The target was an HTH cro/C1-type domain-containing protein from Oceanospirillaceae, and the sequence used may be only one domain of it.

Target sequence: MQSDNPENACPWNDFESNSQQLDPLVESAIEVRKTLQLTQVKFSRRLGISVRTLRDWEQGRRHPCGAARTLLRCIAKHPDLIS

The site was a patch of helices and loops, bound in the model by an antibody Fv. Residues marked VH or VL belong to the antibody and all others to the target, with each chain numbered sequentially rather than by an antibody scheme.

Starting design: VH: EVQLVQSGAEVKKPGASVKVSCKASGYTFTILAMYWVRQAPGQGLEWIGEILPGSGNTNFNEKFKSRATLTVDTSTSTAYLELSSLRSEDTAVYYCARGSNFDYWGQGTLVTVSS VL: DIQMTQSPSSLSASVGDRVTITCKASQNIDDDLAWFQQKPGKAPKGLIYSTSDLQSGVPSRFSGSGSGTDFTLTISSLQPEDFATYYCQQDLDDSVTFGQGTKVEIK

At the outset, VH lay against Leu36, Gln37, Arg46 and Ser83, VL covered Thr39, Val41, Arg45 and Arg55, and both chains reached Lys42. All structures and outcomes here were computed, reflecting predicted interface quality with no experiment behind them.

## Mutant 1: VH L32T and VH G99D

The calculation disfavored VH L32T with VH G99D. VH Leu32 in CDR-H1 had rested against Leu36 and Gln37, while VH Gly99 in CDR-H3 only grazed Gln37. The mutant could not be placed reliably, perhaps because threonine offered less nonpolar surface or aspartate crowded the loop.

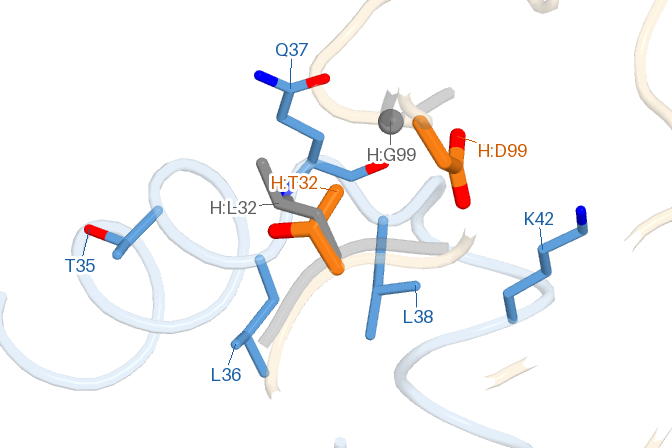
VH L32T and G99D, overlaid on the earlier design's pose near Leu36 and Gln37, with old side chains gray, new ones orange and target residues blue. The close-ups each come from a single predicted structure, whose polar contacts are dashed; the text goes by what most predictions agree on, which may be fewer bonds.

## Mutant 2: VH P53T and VH G54S

VH P53T and VH G54S left the predicted stability about unchanged. Neither CDR-H2 position had held a lasting target contact. VH Thr53 still had none, while VH Ser54 hydrogen-bonded to Ser83, including its backbone. The added bonding brought no net gain, and the starting design was kept.

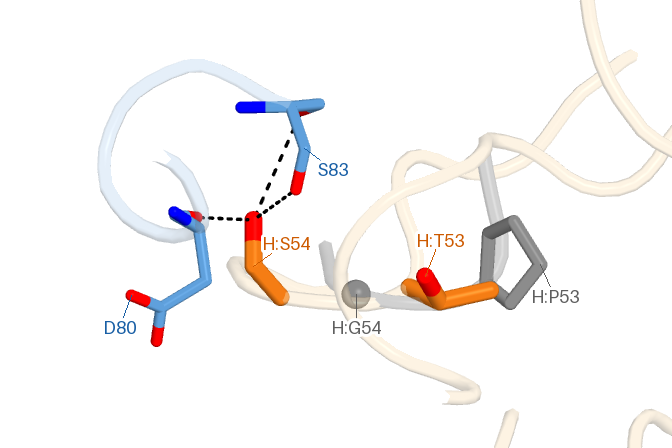
VH P53T and G54S near Asp80 and Ser83.

## Mutant 3: VH E50Q and VL D91E

Pairing VH E50Q with VL D91E was expected neither to help nor to hurt. Both original residues had formed salt bridges with Lys42. Neutral VH Gln50 lost that contact, whereas VL Glu91 in CDR-L3 preserved it, suggesting that one acidic partner could suffice. Neither replacement was adopted.

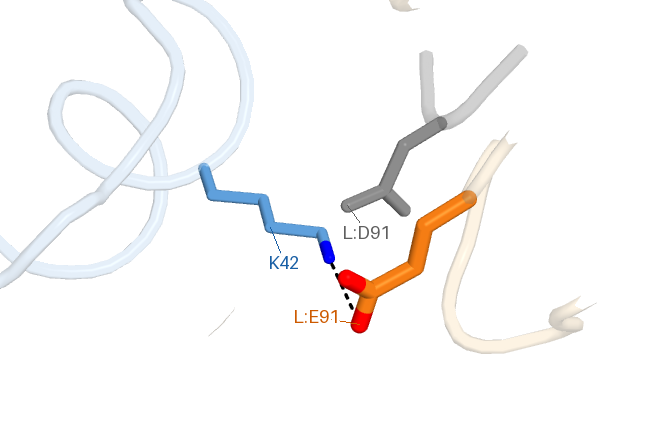
VL D91E beside Lys42.

## Mutant 4: VH L32A and VL L92W

VH L32A with VL L92W was predicted to destabilize the complex. The leucines had covered Leu36 and Gln37 on the VH side and Val41 on the VL side. With one shrunk and the other enlarged, no dependable binding mode emerged, possibly owing to a cavity, a clash or both.

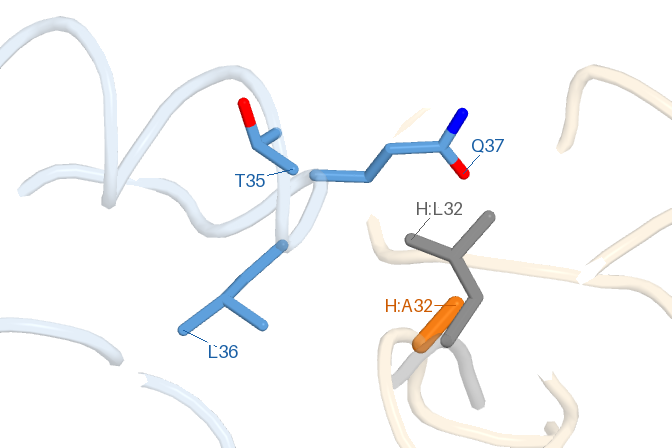
VH L32A near Thr35, Leu36 and Gln37.

## Mutant 5: VH L32S and VL D32N

The replacements VH L32S and VL D32N were expected to hurt. VL Asp32 in CDR-L1 had leaned on Thr39, and asparagine kept its size without its charge. Small, polar serine seemed the harsher change, being a poor partner for Leu36, but the mutant's placement was too uncertain to tell.

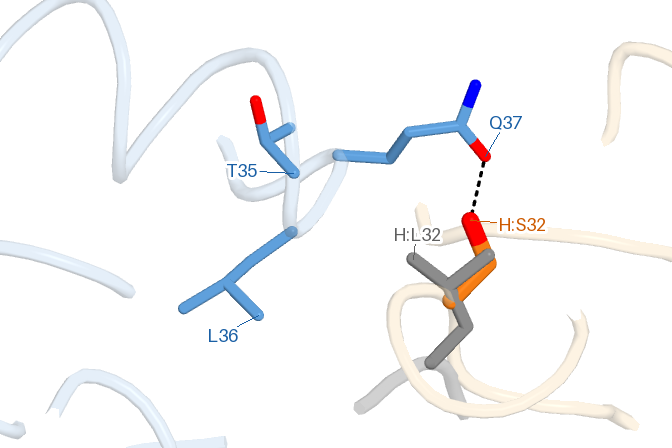
VH L32S near Thr35, Leu36 and Gln37.

## Mutant 6: VH L32N and VL L92E

Combining VH L32N and VL L92E was disfavored by the calculation, and the binding geometry became uncertain. Polar groups replaced the leucines facing Leu36 and Val41. Such groups are costly to bury against hydrocarbon, which may explain the result.

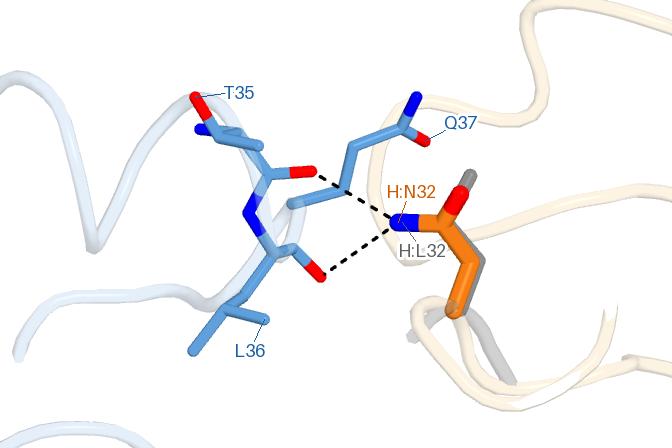
VH L32N near Thr35, Leu36 and Gln37.

## Mutant 7: VH N57R and VL D91N

VH N57R with VL D91N was predicted to stabilize the complex, and this became the best design so far. VH position 57 in CDR-H2 had no persistent target contact before or after. VL Asn91 exchanged the salt bridge to Lys42 for a hydrogen bond. These contacts did not explain the gain, though they suggested that a charge at VL 91 was dispensable.

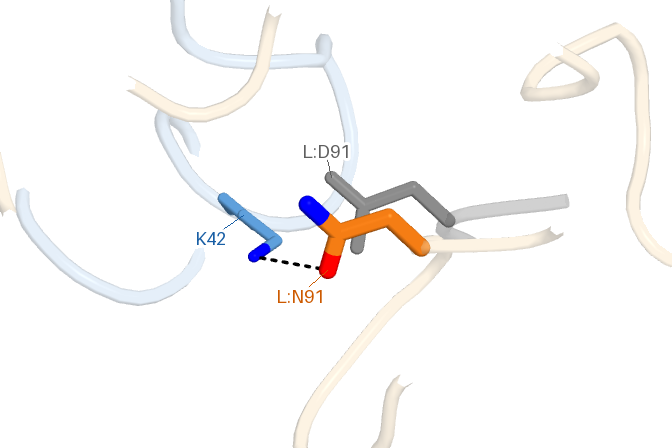
VL D91N beside Lys42.

## Mutant 8: VL D32E and VL N91L

Against this new baseline, the calculation disfavored VL D32E with VL N91L. VL Glu32 still lay against Thr39, but VL Leu91, lacking a polar side chain, held Lys42 only through a backbone hydrogen bond. The VL Asp30 salt bridge to Arg55 and the VL Leu92 packing on Val41 disappeared, hinting that the light-chain loops had shifted.

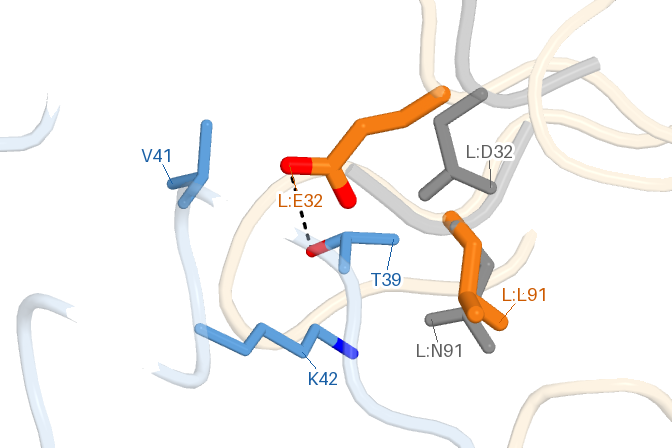
VL D32E and N91L near Thr39, Val41 and Lys42.

## Mutant 9: VH P53T and VL D94E

VH P53T together with VL D94E was expected to help greatly, and both were carried forward. In the best design so far, VL Asp94 in CDR-L3 had only brushed Arg45. The longer glutamate lay along that arginine and formed a salt bridge with it.

VH Thr53, like the proline, made no stable contact, but the backbones of VH Gly54 and VH Ser55 now hydrogen-bonded to that of Ser83. At Lys42, a VH Glu50 salt bridge appeared and the VH Tyr35 hydrogen bond was lost. Longer reach and a less constrained CDR-H2 could both have contributed.

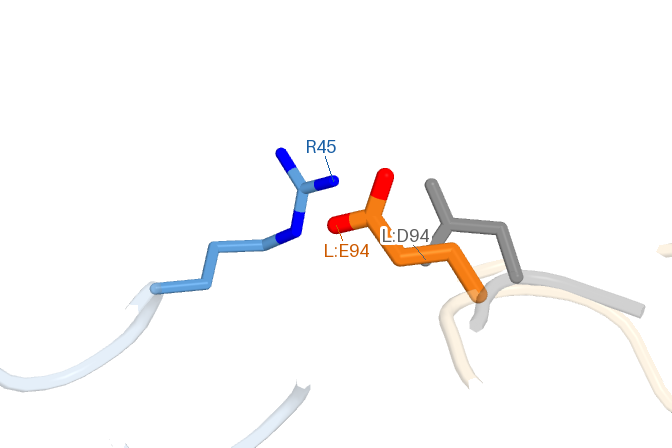
VL D94E beside Arg45.

## Mutant 10: VH I31W and VL D93E

A large destabilization was predicted for VH I31W with VL D93E. VH Ile31 in CDR-H1 had lightly touched Thr35, Leu36 and Ser83, whereas tryptophan pressed against Thr35, Leu36, Pro79 and Asp80. VL Glu93 kept the aspartate's contacts with Val41, Lys42 and Arg45. However, VL Leu92 let go of Thr39 and Val41, and VL Glu94 stopped packing against Arg45. The added bulk may have displaced CDR-L3.

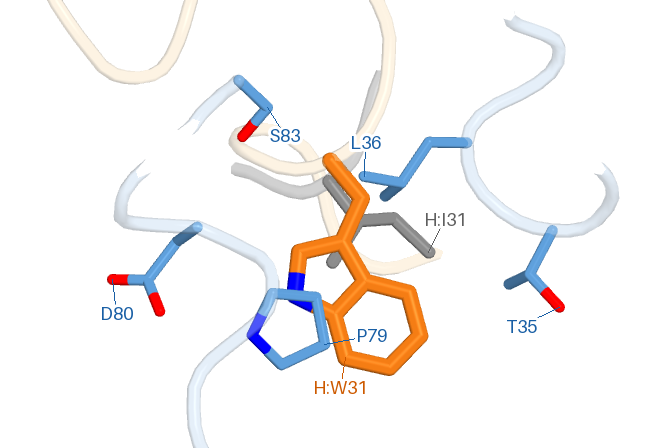
VH I31W among Thr35, Leu36, Pro79, Asp80 and Ser83.

## Mutant 11: VH S55Q and VL N91L

The calculation strongly disfavored VH S55Q with VL N91L. VH Gln55 retained the backbone bond to Ser83, added a hydrogen bond to the Leu81 backbone and touched Ile82. VL Leu91 again bonded to Lys42 only through backbone, while VL Asp32 lost Thr39 and VL Leu92 lost Thr39 and Val41. The echo of mutant 8 cast suspicion on leucine at VL 91, although it was never tested alone.

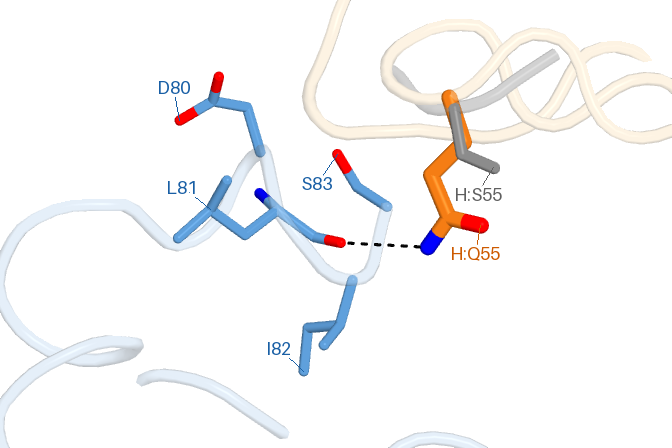
VH S55Q near Asp80, Leu81, Ile82 and Ser83.

## Mutant 12: VH N101Q and VL D30K

VH N101Q and VL D30K were together expected to hurt. In CDR-H3, VH Gln101 stayed against Gln37 but lost the backbone hydrogen bond. In CDR-L1, VL Lys30 put a positive charge near Arg55 in place of a salt bridge, a likely source of repulsion. VH Ser100 shifted its packing from Gln37 to Lys42, and the VH Glu50 bridge to Lys42 and VL Asp32 contact with Thr39 were lost.

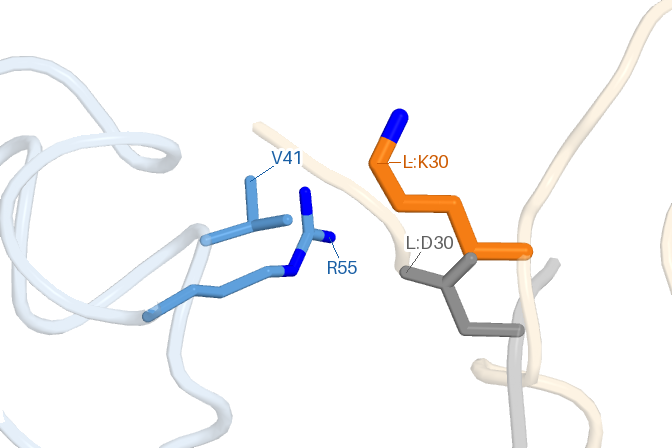
VL D30K near Val41 and Arg55.

## Mutant 13: VH L32W and VL L92F

Introducing VH L32W and VL L92F was predicted to destabilize the complex severely. The leucines had fitted against Leu36, Gln37 and Val41, with the VL Leu92 backbone also bonded to Thr39. The aromatic mutant found no convincing position on the target, suggesting that hydrophobicity was not enough without the right shape.

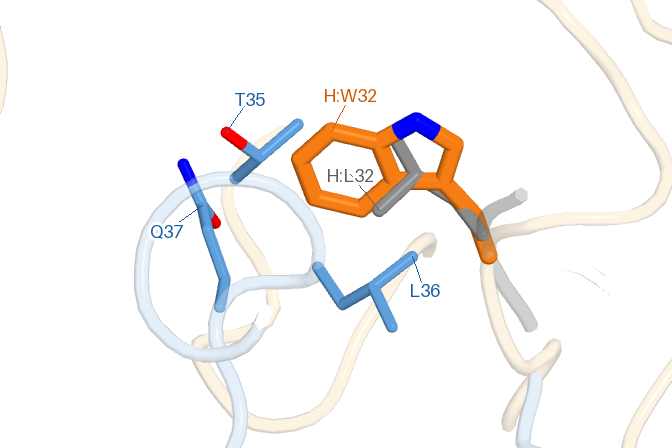
VH L32W near Thr35, Leu36 and Gln37.

## Mutant 14: VH G54S and VL D32S

VH G54S with VL D32S was favored by the calculation and became the best design so far. VH Ser54 kept the glycine's backbone bond to Ser83, while also nestling against Asp80 and hydrogen-bonding to its backbone. VL Ser32 largely withdrew from Thr39, and VH Tyr35 regained its hydrogen bond to Lys42. Since G54S had been part of the neutral mutant 2, the gain may have depended on VL Ser32 or on the replacements adopted in between.

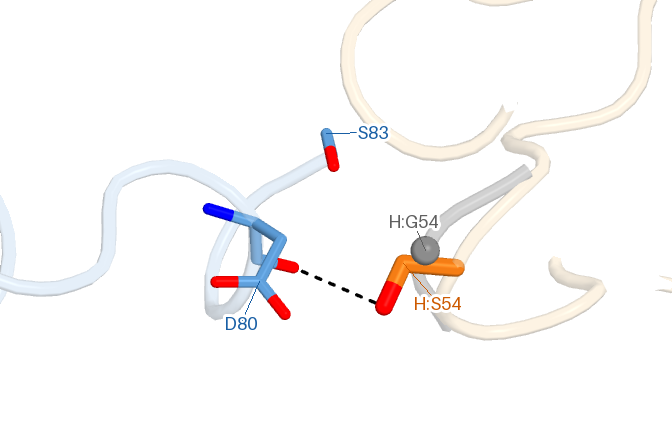
VH G54S near Asp80 and Ser83.

## Mutant 15: VH S100H and VH N101S

The CDR-H3 replacements VH S100H and VH N101S were expected to hurt. VH Ser100 had hydrogen-bonded to Gln37. Histidine gave that up, instead lying against Gln37, Leu38 and Lys42 and bonding to Arg46. VH Ser101 kept the asparagine's contacts with Gln37.

VH Ser54 and VL Asp30 gained contacts with Ser83 and Val41, respectively, but VH Thr30 lost Ser83, VH Tyr35 lost Lys42 and VH Leu52 lost Arg46. The larger ring may have unsettled its neighbors.

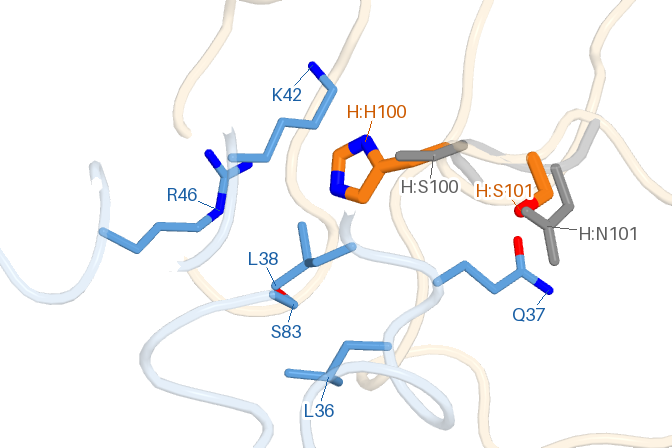
VH S100H and N101S near Gln37, Leu38, Lys42 and Arg46.

## Mutant 16: VH L52Q and VH N101S

VH L52Q with VH N101S was heavily disfavored by the calculation. VH Gln52 in CDR-H2 still sat against Arg46 and Ser83, and VH Ser101 kept its backbone bond to Gln37 and added a side-chain one. Yet VH Ser54 and VH Ser55 lost their backbone pairing with Ser83, despite a new VH Ser54 side-chain bond there, and VH Tyr35 released Lys42. The leucine may have helped hold CDR-H2 in place.

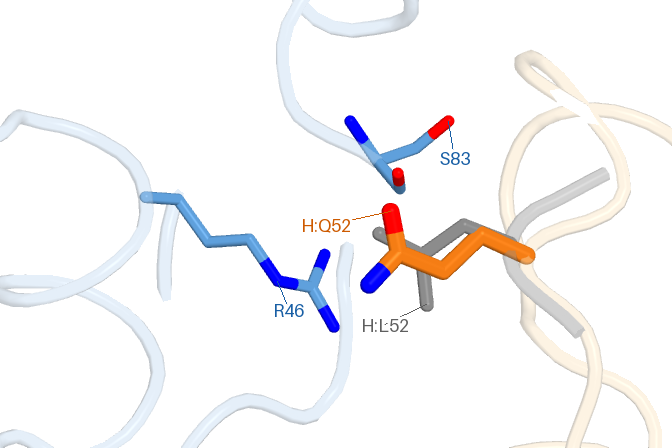
VH L52Q beside Arg46 and Ser83.

## Mutant 17: VH S54Y and VL S32Y

VH S54Y and VL S32Y were expected to hurt badly. VH Tyr54 covered Asp80 and Leu81 but forfeited the serine's hydrogen bonds to Asp80 and Ser83. VL Tyr32 reached Thr39 and bonded to the Gln40 backbone. Although VH Thr30 gained a bond to Asp80, VH Ser55 lost Ser83 and VH Tyr35 lost Lys42. The extra surface apparently did not make up for the broken hydrogen bonds.

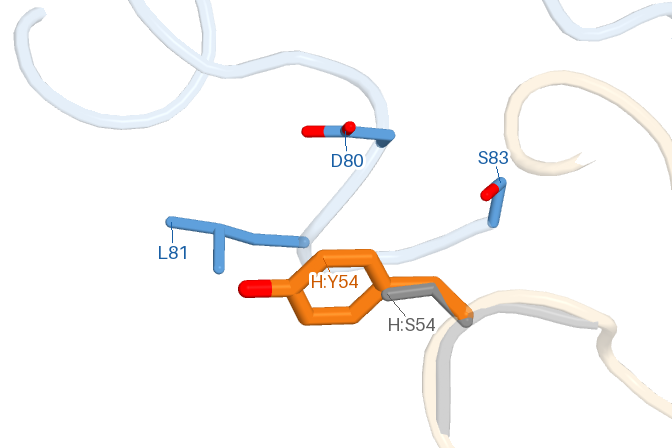
VH S54Y near Asp80, Leu81 and Ser83.

## Mutant 18: VH L32T and VH D103T

For VH L32T with VH D103T, the prediction was a sharply destabilized complex with no trustworthy arrangement. VH Leu32 had packed against Leu36 and Gln37, and VH Asp103 in CDR-H3 had hydrogen-bonded to Gln37. Altering both probably weakened the hold on Gln37 from either loop.

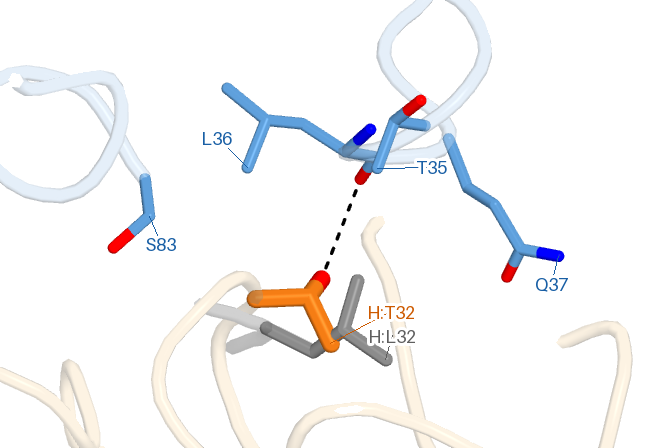
VH L32T near Thr35, Leu36, Gln37 and Ser83.

## What the predictions favored

The best design overall was mutant 14, carrying VH P53T, G54S and N57R with VL D32S, D91N and D94E. Its interface was modelled with confidence, and the calculation favored it strongly over the start.

Final design: VH: EVQLVQSGAEVKKPGASVKVSCKASGYTFTILAMYWVRQAPGQGLEWIGEILTSSGRTNFNEKFKSRATLTVDTSTSTAYLELSSLRSEDTAVYYCARGSNFDYWGQGTLVTVSS VL: DIQMTQSPSSLSASVGDRVTITCKASQNIDDSLAWFQQKPGKAPKGLIYSTSDLQSGVPSRFSGSGSGTDFTLTISSLQPEDFATYYCQQNLDESVTFGQGTKVEIK

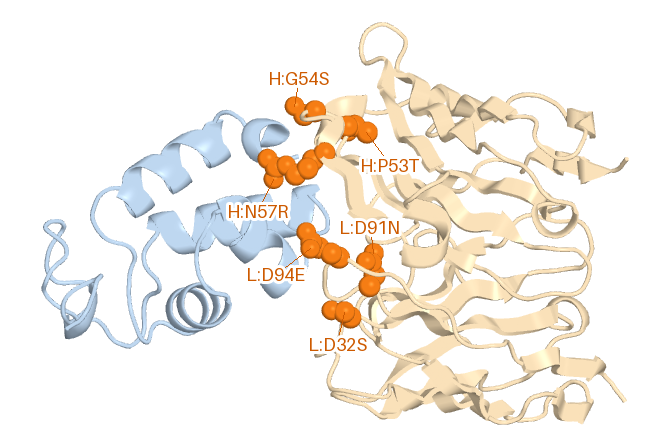
The whole final complex, with the target pale blue, the binder pale orange and side chains that differ from the start as orange spheres.

Because replacements came in pairs, preferences at single positions remained inferences. The predictions favored leucine at VH 32 against Leu36 and Gln37, since every mutant that changed it lost a reliable binding mode. They likewise favored leucine at VL 92 against Val41 and at VH 52 against Arg46. Gln37 was best served by compact hydrogen-bonding residues, VH Ser100, Asn101 and Asp103.

The target's basic residues called for acidic or polar partners: VL Asp30 for Arg55, VL Asp93 and the longer VL Glu94 for Arg45, and VL Asn91, VH Tyr35 and VH Glu50 for Lys42. Serines at VH 54 and 55 suited the backbone near Asp80 and Ser83, and a small residue sufficed at VL 32.

The calculations argued against a positive charge facing Arg55, leucine at VL 91, and large aromatics at VH 31, 32 and 54 or VL 32 and 92. Additional contacts were generally not favored when they came at the cost of the existing packing and backbone hydrogen bonds.